# Editing a nanobody against a universal stress protein

The target was a universal stress protein family member from Allokutzneria. The nanobody's site was a largely helical surface, with contributions from strands and loops.

Target sequence: MPATAVVRVPEPRTGTRRPCARVVVGIDGSYWSDMALTWAARHASRTDADLRIVSRQDPNPLPGLLAASTGSRLLVLGCRGDQHRAFGLGALVLPVAGSARCDTLVVRGRWHAIAGHQGLVTAIINGGNQDTAVLRAANRIAKVYGSALRVHTRSDGNALDAVFRATDSDILVVARGDAARCGTVTRFALHHAPCPVLVVRQR

Starting nanobody: QVQLVESGGGLVQAGGSLRLSCAASGFAIKYFMMAWYRQAPGKEREWVAAITGLGGYTKYADSVKGRFTISRDNAKNTVYLQMNSLKPEDTAVYYCYVNTYRDYWGQGTQVTVSA

Predicted structure:
Amino acid sequence: MPATAVVRVPEPRTGTRRPCARVVVGIDGSYWSDMALTWAARHASRTDADLRIVSRQDPNPLPGLLAASTGSRLLVLGCRGDQHRAFGLGALVLPVAGSARCDTLVVRGRWHAIAGHQGLVTAIINGGNQDTAVLRAANRIAKVYGSALRVHTRSDGNALDAVFRATDSDILVVARGDAARCGTVTRFALHHAPCPVLVVRQR
Amino acid sequence: QVQLVESGGGLVQAGGSLRLSCAASGFAIKYFMMAWYRQAPGKEREWVAAITGLGGYTKYADSVKGRFTISRDNAKNTVYLQMNSLKPEDTAVYYCYVNTYRDYWGQGTQVTVSA
Repeated sequence: MPATAVVRVPEPRTGTRRPCARVVVGIDGSYWSDMALTWAARHASRTDADLRIVSRQDPNPLPGLLAASTGSRLLVLGCRGDQHRAFGLGALVLPVAGSARCDTLVVRGRWHAIAGHQGLVTAIINGGNQDTAVLRAANRIAKVYGSALRVHTRSDGNALDAVFRATDSDILVVARGDAARCGTVTRFALHHAPCPVLVVRQR
Repeated sequence: QVQLVESGGGLVQAGGSLRLSCAASGFAIKYFMMAWYRQAPGKEREWVAAITGLGGYTKYADSVKGRFTISRDNAKNTVYLQMNSLKPEDTAVYYCYVNTYRDYWGQGTQVTVSA
């Protein structure tokens, strides 16, 4: 696979012109990058977006992924690479989720959630200034798939427990947090969520 | 515009083999998870096997593990299901499936396994 490819996914829109959003996916040939590609291709198809595939060619692929996120609607990654098939979080996930110039979708968890079969999007908000962005992103993605939206607030209990209990969700939506690092709930979700995690970039 | 066309079904004796094909048009299969489902008379459609995008990772229902093999040929835009050691309980209409901007199903191909 070339280092970068832009691929138009199927069911092109009728008509002669349109602006196309871009969905970027990072791949390295691993199982989880293949699941990420599957998720990204489906999403790009459903949102009539172009799919840009960024293959790992560089020992440090982070700058290339961050550059590809500029002007893109969404960046998609698998939760780990080949050397981490059983455990852990791939080395790029936290740096990318913390620094990407668009929202980041990290593919992890159960097959039914990745396939979008459960019809529920869960957003976690905490009363902070990122809540509006999280709710807006969650509502947009729920509409794409015709899913219900569940909102977990501070008054509903411990946010970390909400991550564990999101077994009925196809997507868990969380704020990125501090621009320098992902926040505590987001880091926990990236390690433990039973479904894909959408990390919402602040403005 | 997306179309999936199955072929290769038929009547076969128990213990025999069949190879099903699913020719896809209107999209490139190499980016999508492709799957086979089957439906026996009076039963709900059940998942049989899936193959992922570029890496080609496969998954199987327990009832077919070790007997069935899903594969793909991206140059021919075709997915295959090799069915070995067939049993009468494998008798069903077999459907190819993909989810792109919506769910797409083929028309199905009948597999009948006689005792």

Nothing was measured in a lab: both structures and outcomes came from computational prediction. Each trial was compared with the baseline, the best design up to that point. Residues are numbered sequentially along each chain, not by an antibody scheme.

## Trial 1: Y31W

Y31W, in CDR1, left predicted binding unchanged. Like tyrosine, tryptophan rested against the target's Val7, Leu37 and Ile53, suggesting that this hydrophobic patch accepts either aromatic side chain. The starting design remained the baseline.

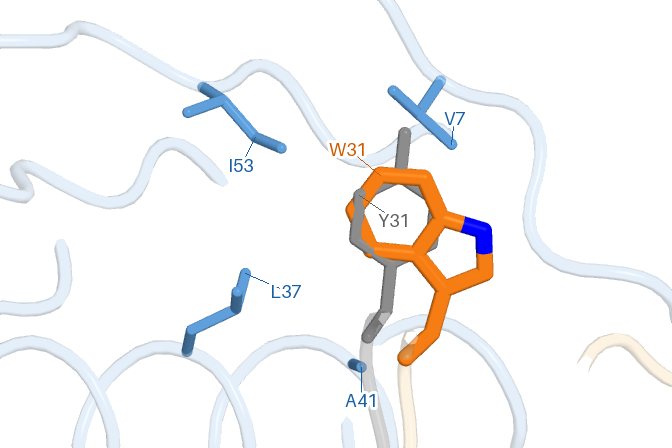
Y31W with target Val7, Leu37 and Ile53, showing the old side chain in gray, the new one in orange and target residues in blue. The close-ups each come from a single predicted structure, whose polar contacts are dashed; only those that persist from model to model count as bonds in the text.

## Trial 2: Y31D

With Y31D, predicted binding was sharply reduced. No reliable pose emerged, but the likely problem was replacing a ring with a short, charged group beside the target's nonpolar Val7, Leu37 and Ile53.

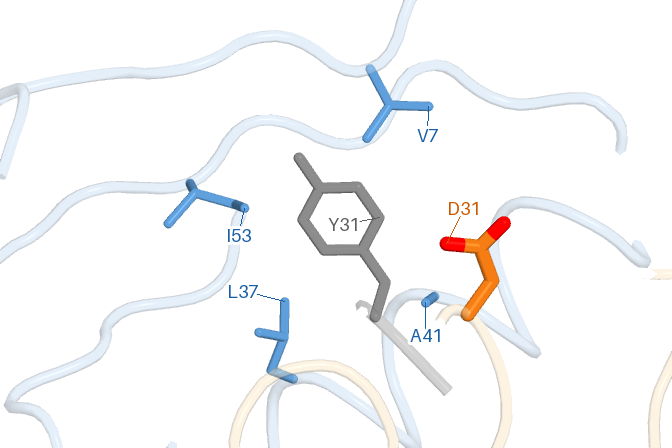
Y31D with target Val7, Leu37 and Ile53.

## Trial 3: G56N

The CDR2 edit G56N was predicted to be tolerated, but was not kept. Binder positions 55 and 56 lost their backbone hydrogen bonds to target Asp34, while binder Asp103 gained a salt bridge to target Arg46. These changes may have offset each other.

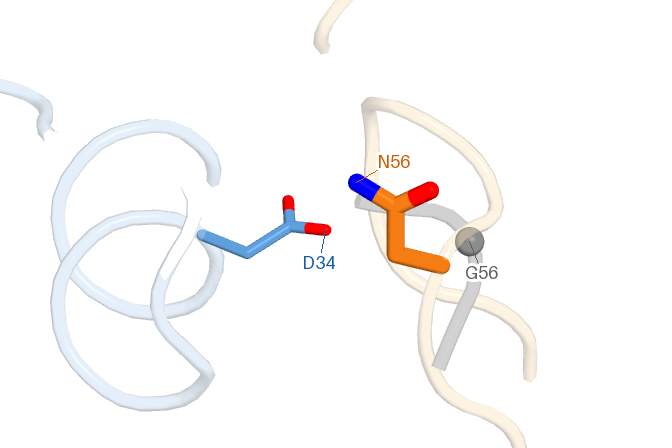
G56N with target Asp34.

## Trial 4: D103G

Predicted binding was unchanged by D103G, and the baseline stood. This CDR3 position only grazed target Arg46 before and after, so the aspartate probably contributed little.

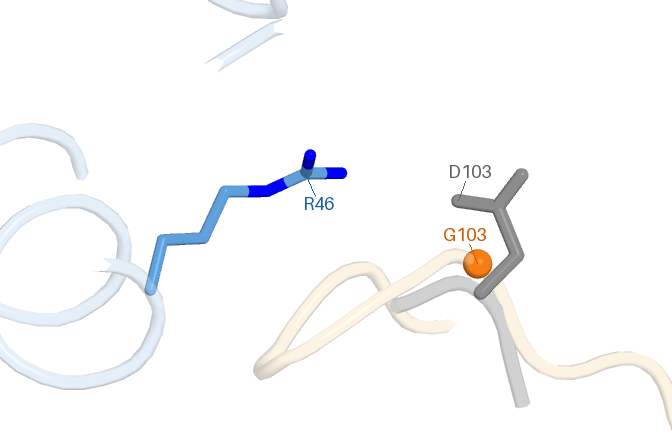
D103G with target Arg46.

## Trial 5: Y57L

Y57L was predicted to be severely damaging. The CDR2 tyrosine had hydrogen-bonded to the backbone of target Gly29 and lain against the target's Ser30, Tyr31 and Asp34. The variant could not be placed with confidence, plausibly because leucine offers neither a hydroxyl nor a broad, flat ring.

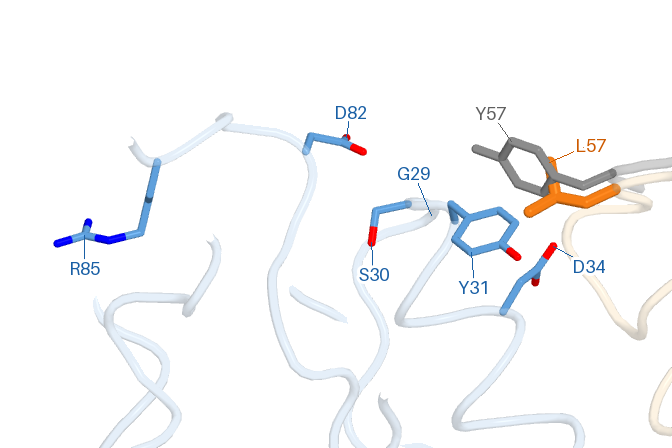
Y57L with target Gly29, Ser30, Tyr31 and Asp34.

## Trial 6: F32M+L54H

Together, F32M+L54H reduced predicted binding. In CDR1, Phe32 had contacted target Val9 and Ala41, while in CDR2, Leu54 had met target Leu37 and bonded through its backbone to target Asp34. Either edit could have disturbed nonpolar packing, but the new pose was uncertain and their effects could not be separated.

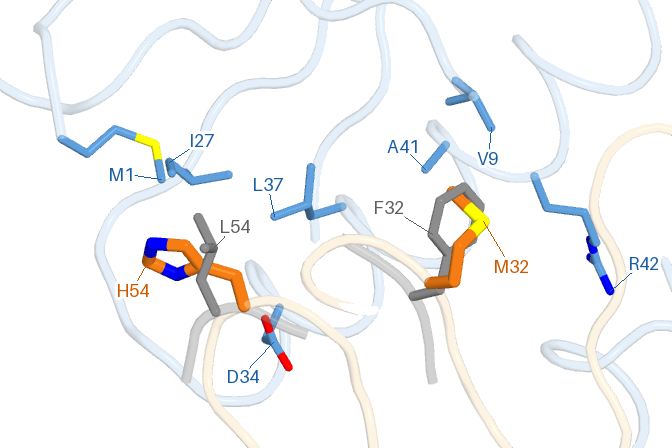
F32M+L54H with target Val9, Asp34, Leu37 and Ala41.

## Trial 7: L54R

L54R reduced predicted binding and left the pose unresolved. Arginine might seem a good partner for target Asp34, but binder Leu54 had engaged that residue through its backbone. Its contact with target Leu37 probably called for a nonpolar side chain.

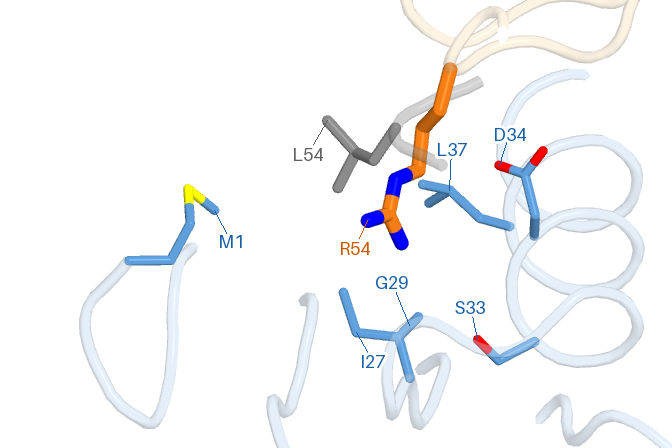
L54R with target Asp34 and Leu37.

## Trial 8: M33N+K59V

Predicted binding was greatly reduced by M33N+K59V, with no dependable structure to inspect. Met33 in CDR1 had nestled against target Met35 and Trp111, whereas Lys59 in CDR2 had only brushed target Tyr31 and Trp111. Polar asparagine may have suited those hydrophobic partners poorly, though neither edit was tested alone.

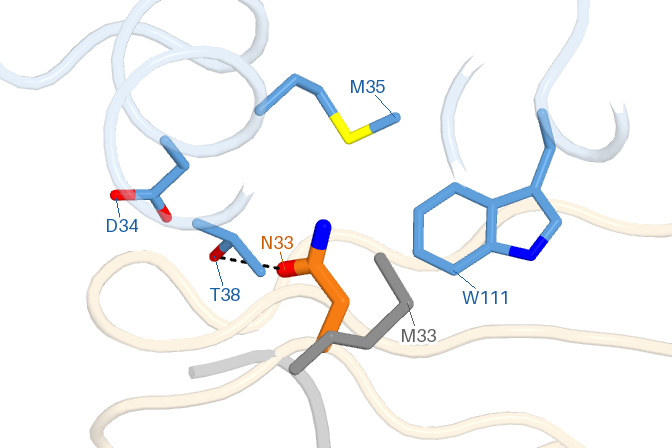
M33N with target Met35 and Trp111.

## Trial 9: R102G

R102G, in CDR3, was predicted to be damaging. The arginine had made only marginal contact with target Arg46, and the variant's placement was unclear, so the contacts did not explain this result.

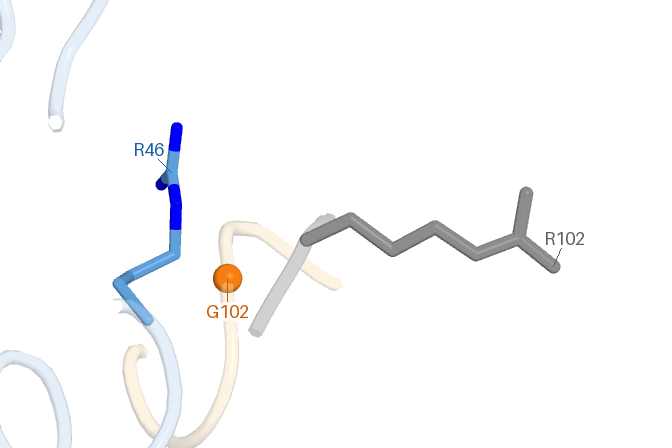
R102G with target Arg46.

## Trial 10: G55Q+D103P

G55Q+D103P improved predicted binding and became the baseline. Gln55 in CDR2 kept the backbone hydrogen bond to target Asp34 and added packing against that residue and target Gly29. Pro103 in CDR3 made no lasting target contact, although proline can stiffen a loop. Either edit, or both, could have been responsible.

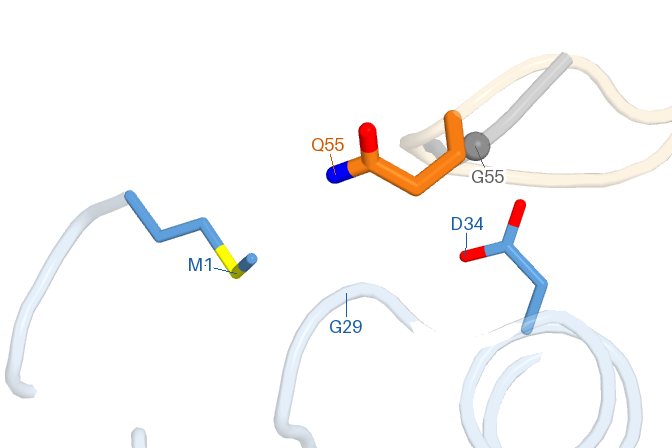
G55Q with target Gly29 and Asp34.

## Trial 11: M33P+Q55K

The pair M33P+Q55K was predicted to be highly damaging and gave no trustworthy pose. Proline may have distorted CDR1 and removed packing against target Met35 and Trp111, while lysine may have upset the CDR2 fit at target Gly29 and Asp34. The trial could not distinguish these possibilities.

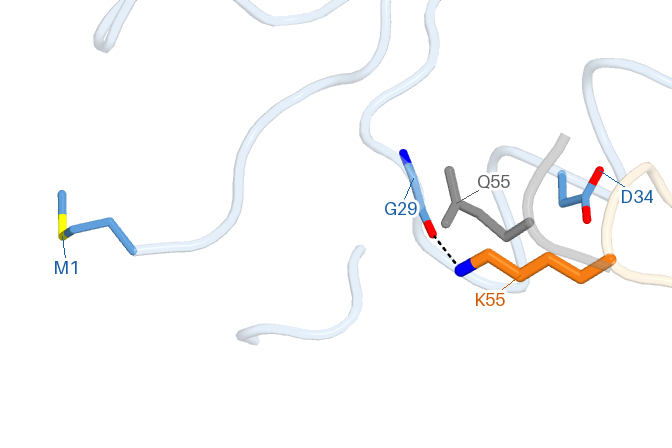
Q55K with target Gly29 and Asp34.

## Trial 12: T100W

T100W reduced predicted binding steeply. This CDR3 threonine had lightly touched the target's Pro10, Arg42, Ser45 and Arg46. Tryptophan may have been too bulky for the space, though the modelled complex was too uncertain to confirm it.

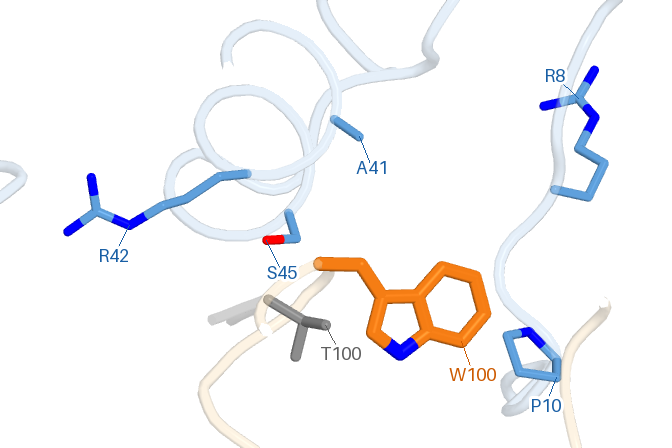
T100W with target Pro10, Arg42 and Ser45.

## Trial 13: Y31F+M33L

Y31F+M33L left predicted binding unchanged and was not carried forward. Binder Phe31 still covered target Val7, Leu37 and Ile53, suggesting that the hydroxyl was dispensable. Binder Leu33 retained target Met35 but exchanged target Trp111 for packing and a backbone hydrogen bond with target Thr38. The binder's Lys59 and Tyr101 also gained contacts with target Tyr31 and Arg13, respectively, without net benefit.

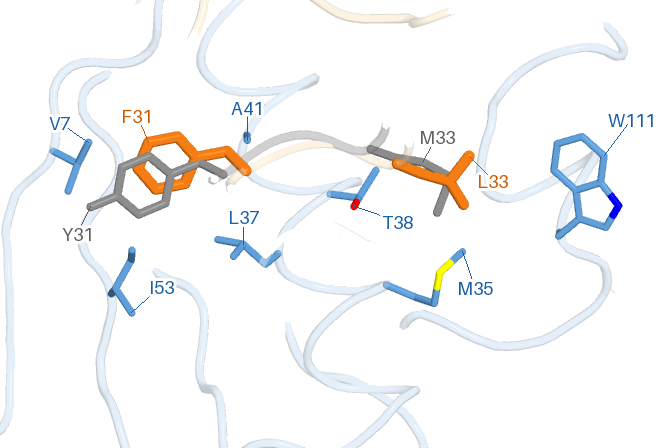
Y31F+M33L with target Val7, Met35, Leu37, Thr38, Ile53 and Trp111.

## Trial 14: Y101S

Y101S was predicted to be advantageous and joined the baseline. This CDR3 position kept its backbone hydrogen bond to target Arg46 but stopped packing against it. A small side chain may have let the loop settle more comfortably, although the contacts alone did not account for the gain.

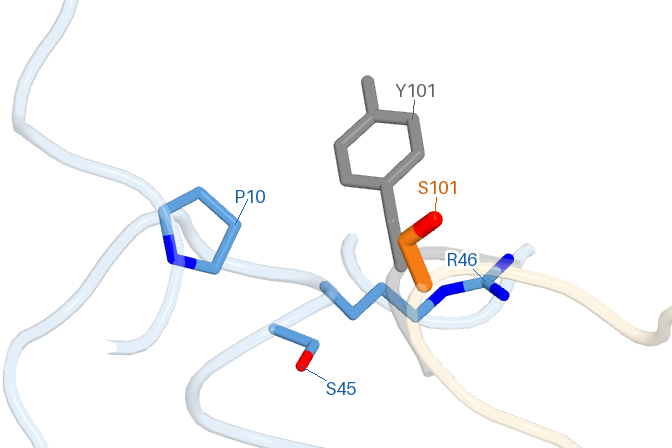
Y101S with target Pro10, Ser45 and Arg46.

## Trial 15: N99D

Predicted binding improved with N99D, which was carried forward. Asn99 in CDR3 had leaned against target Arg42. Aspartate kept that contact and formed salt bridges with target Arg42 and Arg46, making charge complementarity the likely explanation.

Elsewhere, the binder's Phe32, Met33 and Trp47 gained contacts with target Arg42, Ala115 and Trp111, respectively. Binder Met33 lost target Met35, and binder Thr52 lost target Asp34.

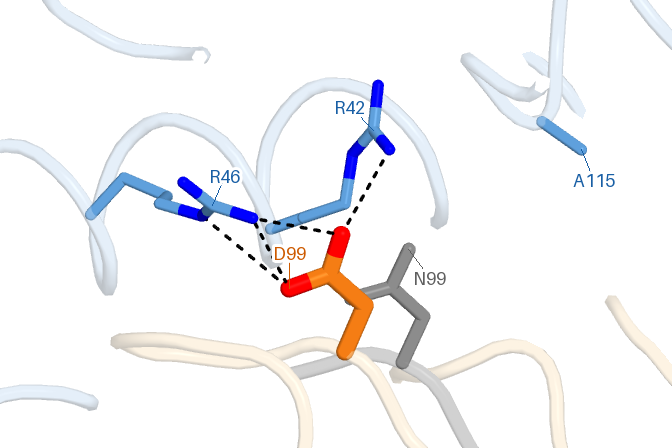
N99D with target Arg42, Arg46 and Ala115.

## Trial 16: M33V

M33V was predicted to be damaging. Valine still touched target Trp111 but lost target Ala115, and new contacts from the binder's Val2 and Tyr104 to target Glu11 did not compensate. Since leucine had been tolerated alongside Y31F, this position may need reach as well as hydrophobicity.

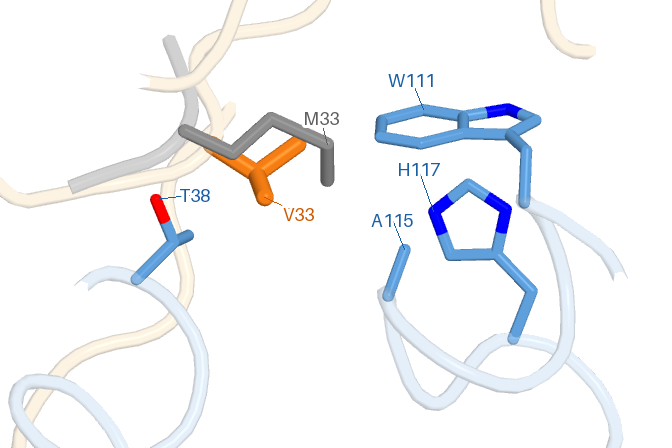
M33V with target Trp111 and Ala115.

## Trial 17: F32H+S101N

F32H+S101N greatly reduced predicted binding. Binder Phe32 had spanned target Ala41, Arg42 and Ser45, but the smaller, more polar histidine retained only Ala41. Binder position 101 traded a backbone hydrogen bond with target Ser45 for contact with target Pro12. Either loss could have mattered.

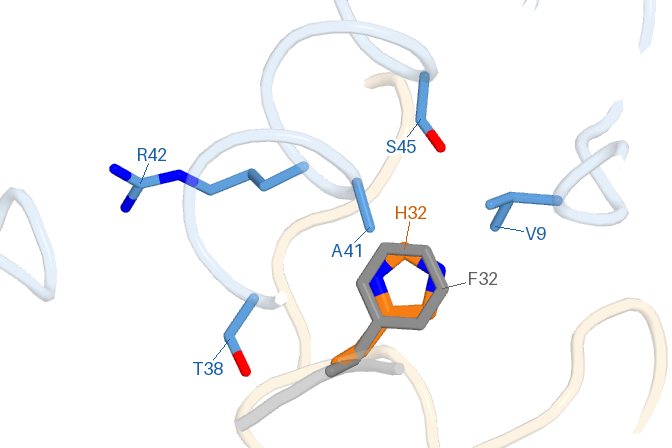
F32H with target Ala41, Arg42 and Ser45.

## The final design

The best design came from trial 15 and carried G55Q+N99D+Y101S+D103P. Its predicted binding was greatly improved over the start, and its interface was modelled with confidence.

Final nanobody: QVQLVESGGGLVQAGGSLRLSCAASGFAIKYFMMAWYRQAPGKEREWVAAITGLQGYTKYADSVKGRFTISRDNAKNTVYLQMNSLKPEDTAVYYCYVDTSRPYWGQGTQVTVSA

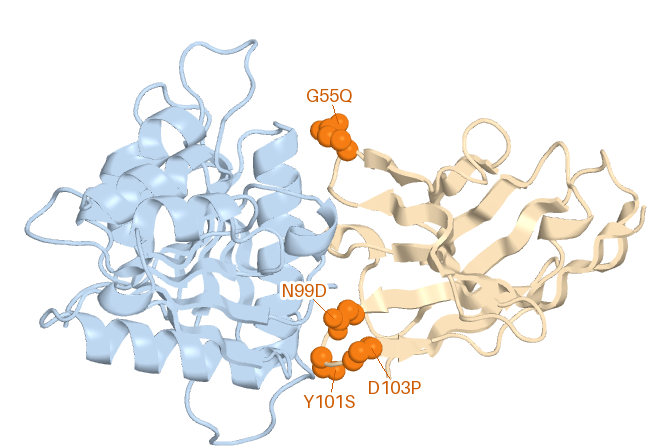
The final complex, with the target in pale blue, the binder in pale orange and side chains that differ from the start as orange spheres.

## What this target wants from a binder

In CDR1, the predictions favored an aromatic residue at position 31 against target Val7 and Leu37, and a hydrophobic residue at 33 with enough reach, such as methionine against target Trp111 and Ala115. They also supported keeping binder Phe32, although it was only changed in paired edits.

In CDR2, they favored nonpolar Leu54 beside target Leu37 and aromatic Tyr57 against target Tyr31 and Asp34. Backbone hydrogen bonds from binder positions 54 and 55 tied this loop to the same aspartate.

In CDR3, they favored acidic Asp99 facing target Arg42 and Arg46, and small serine over tyrosine at 101. The binder's Pro103 and Gln55 were favored as a pair.

The predictions argued against aspartate at binder position 31, valine at 33, arginine at 54 and leucine at 57. They also disfavored tryptophan at 100 and glycine at 102, so a residue with little target contact was not necessarily free to change.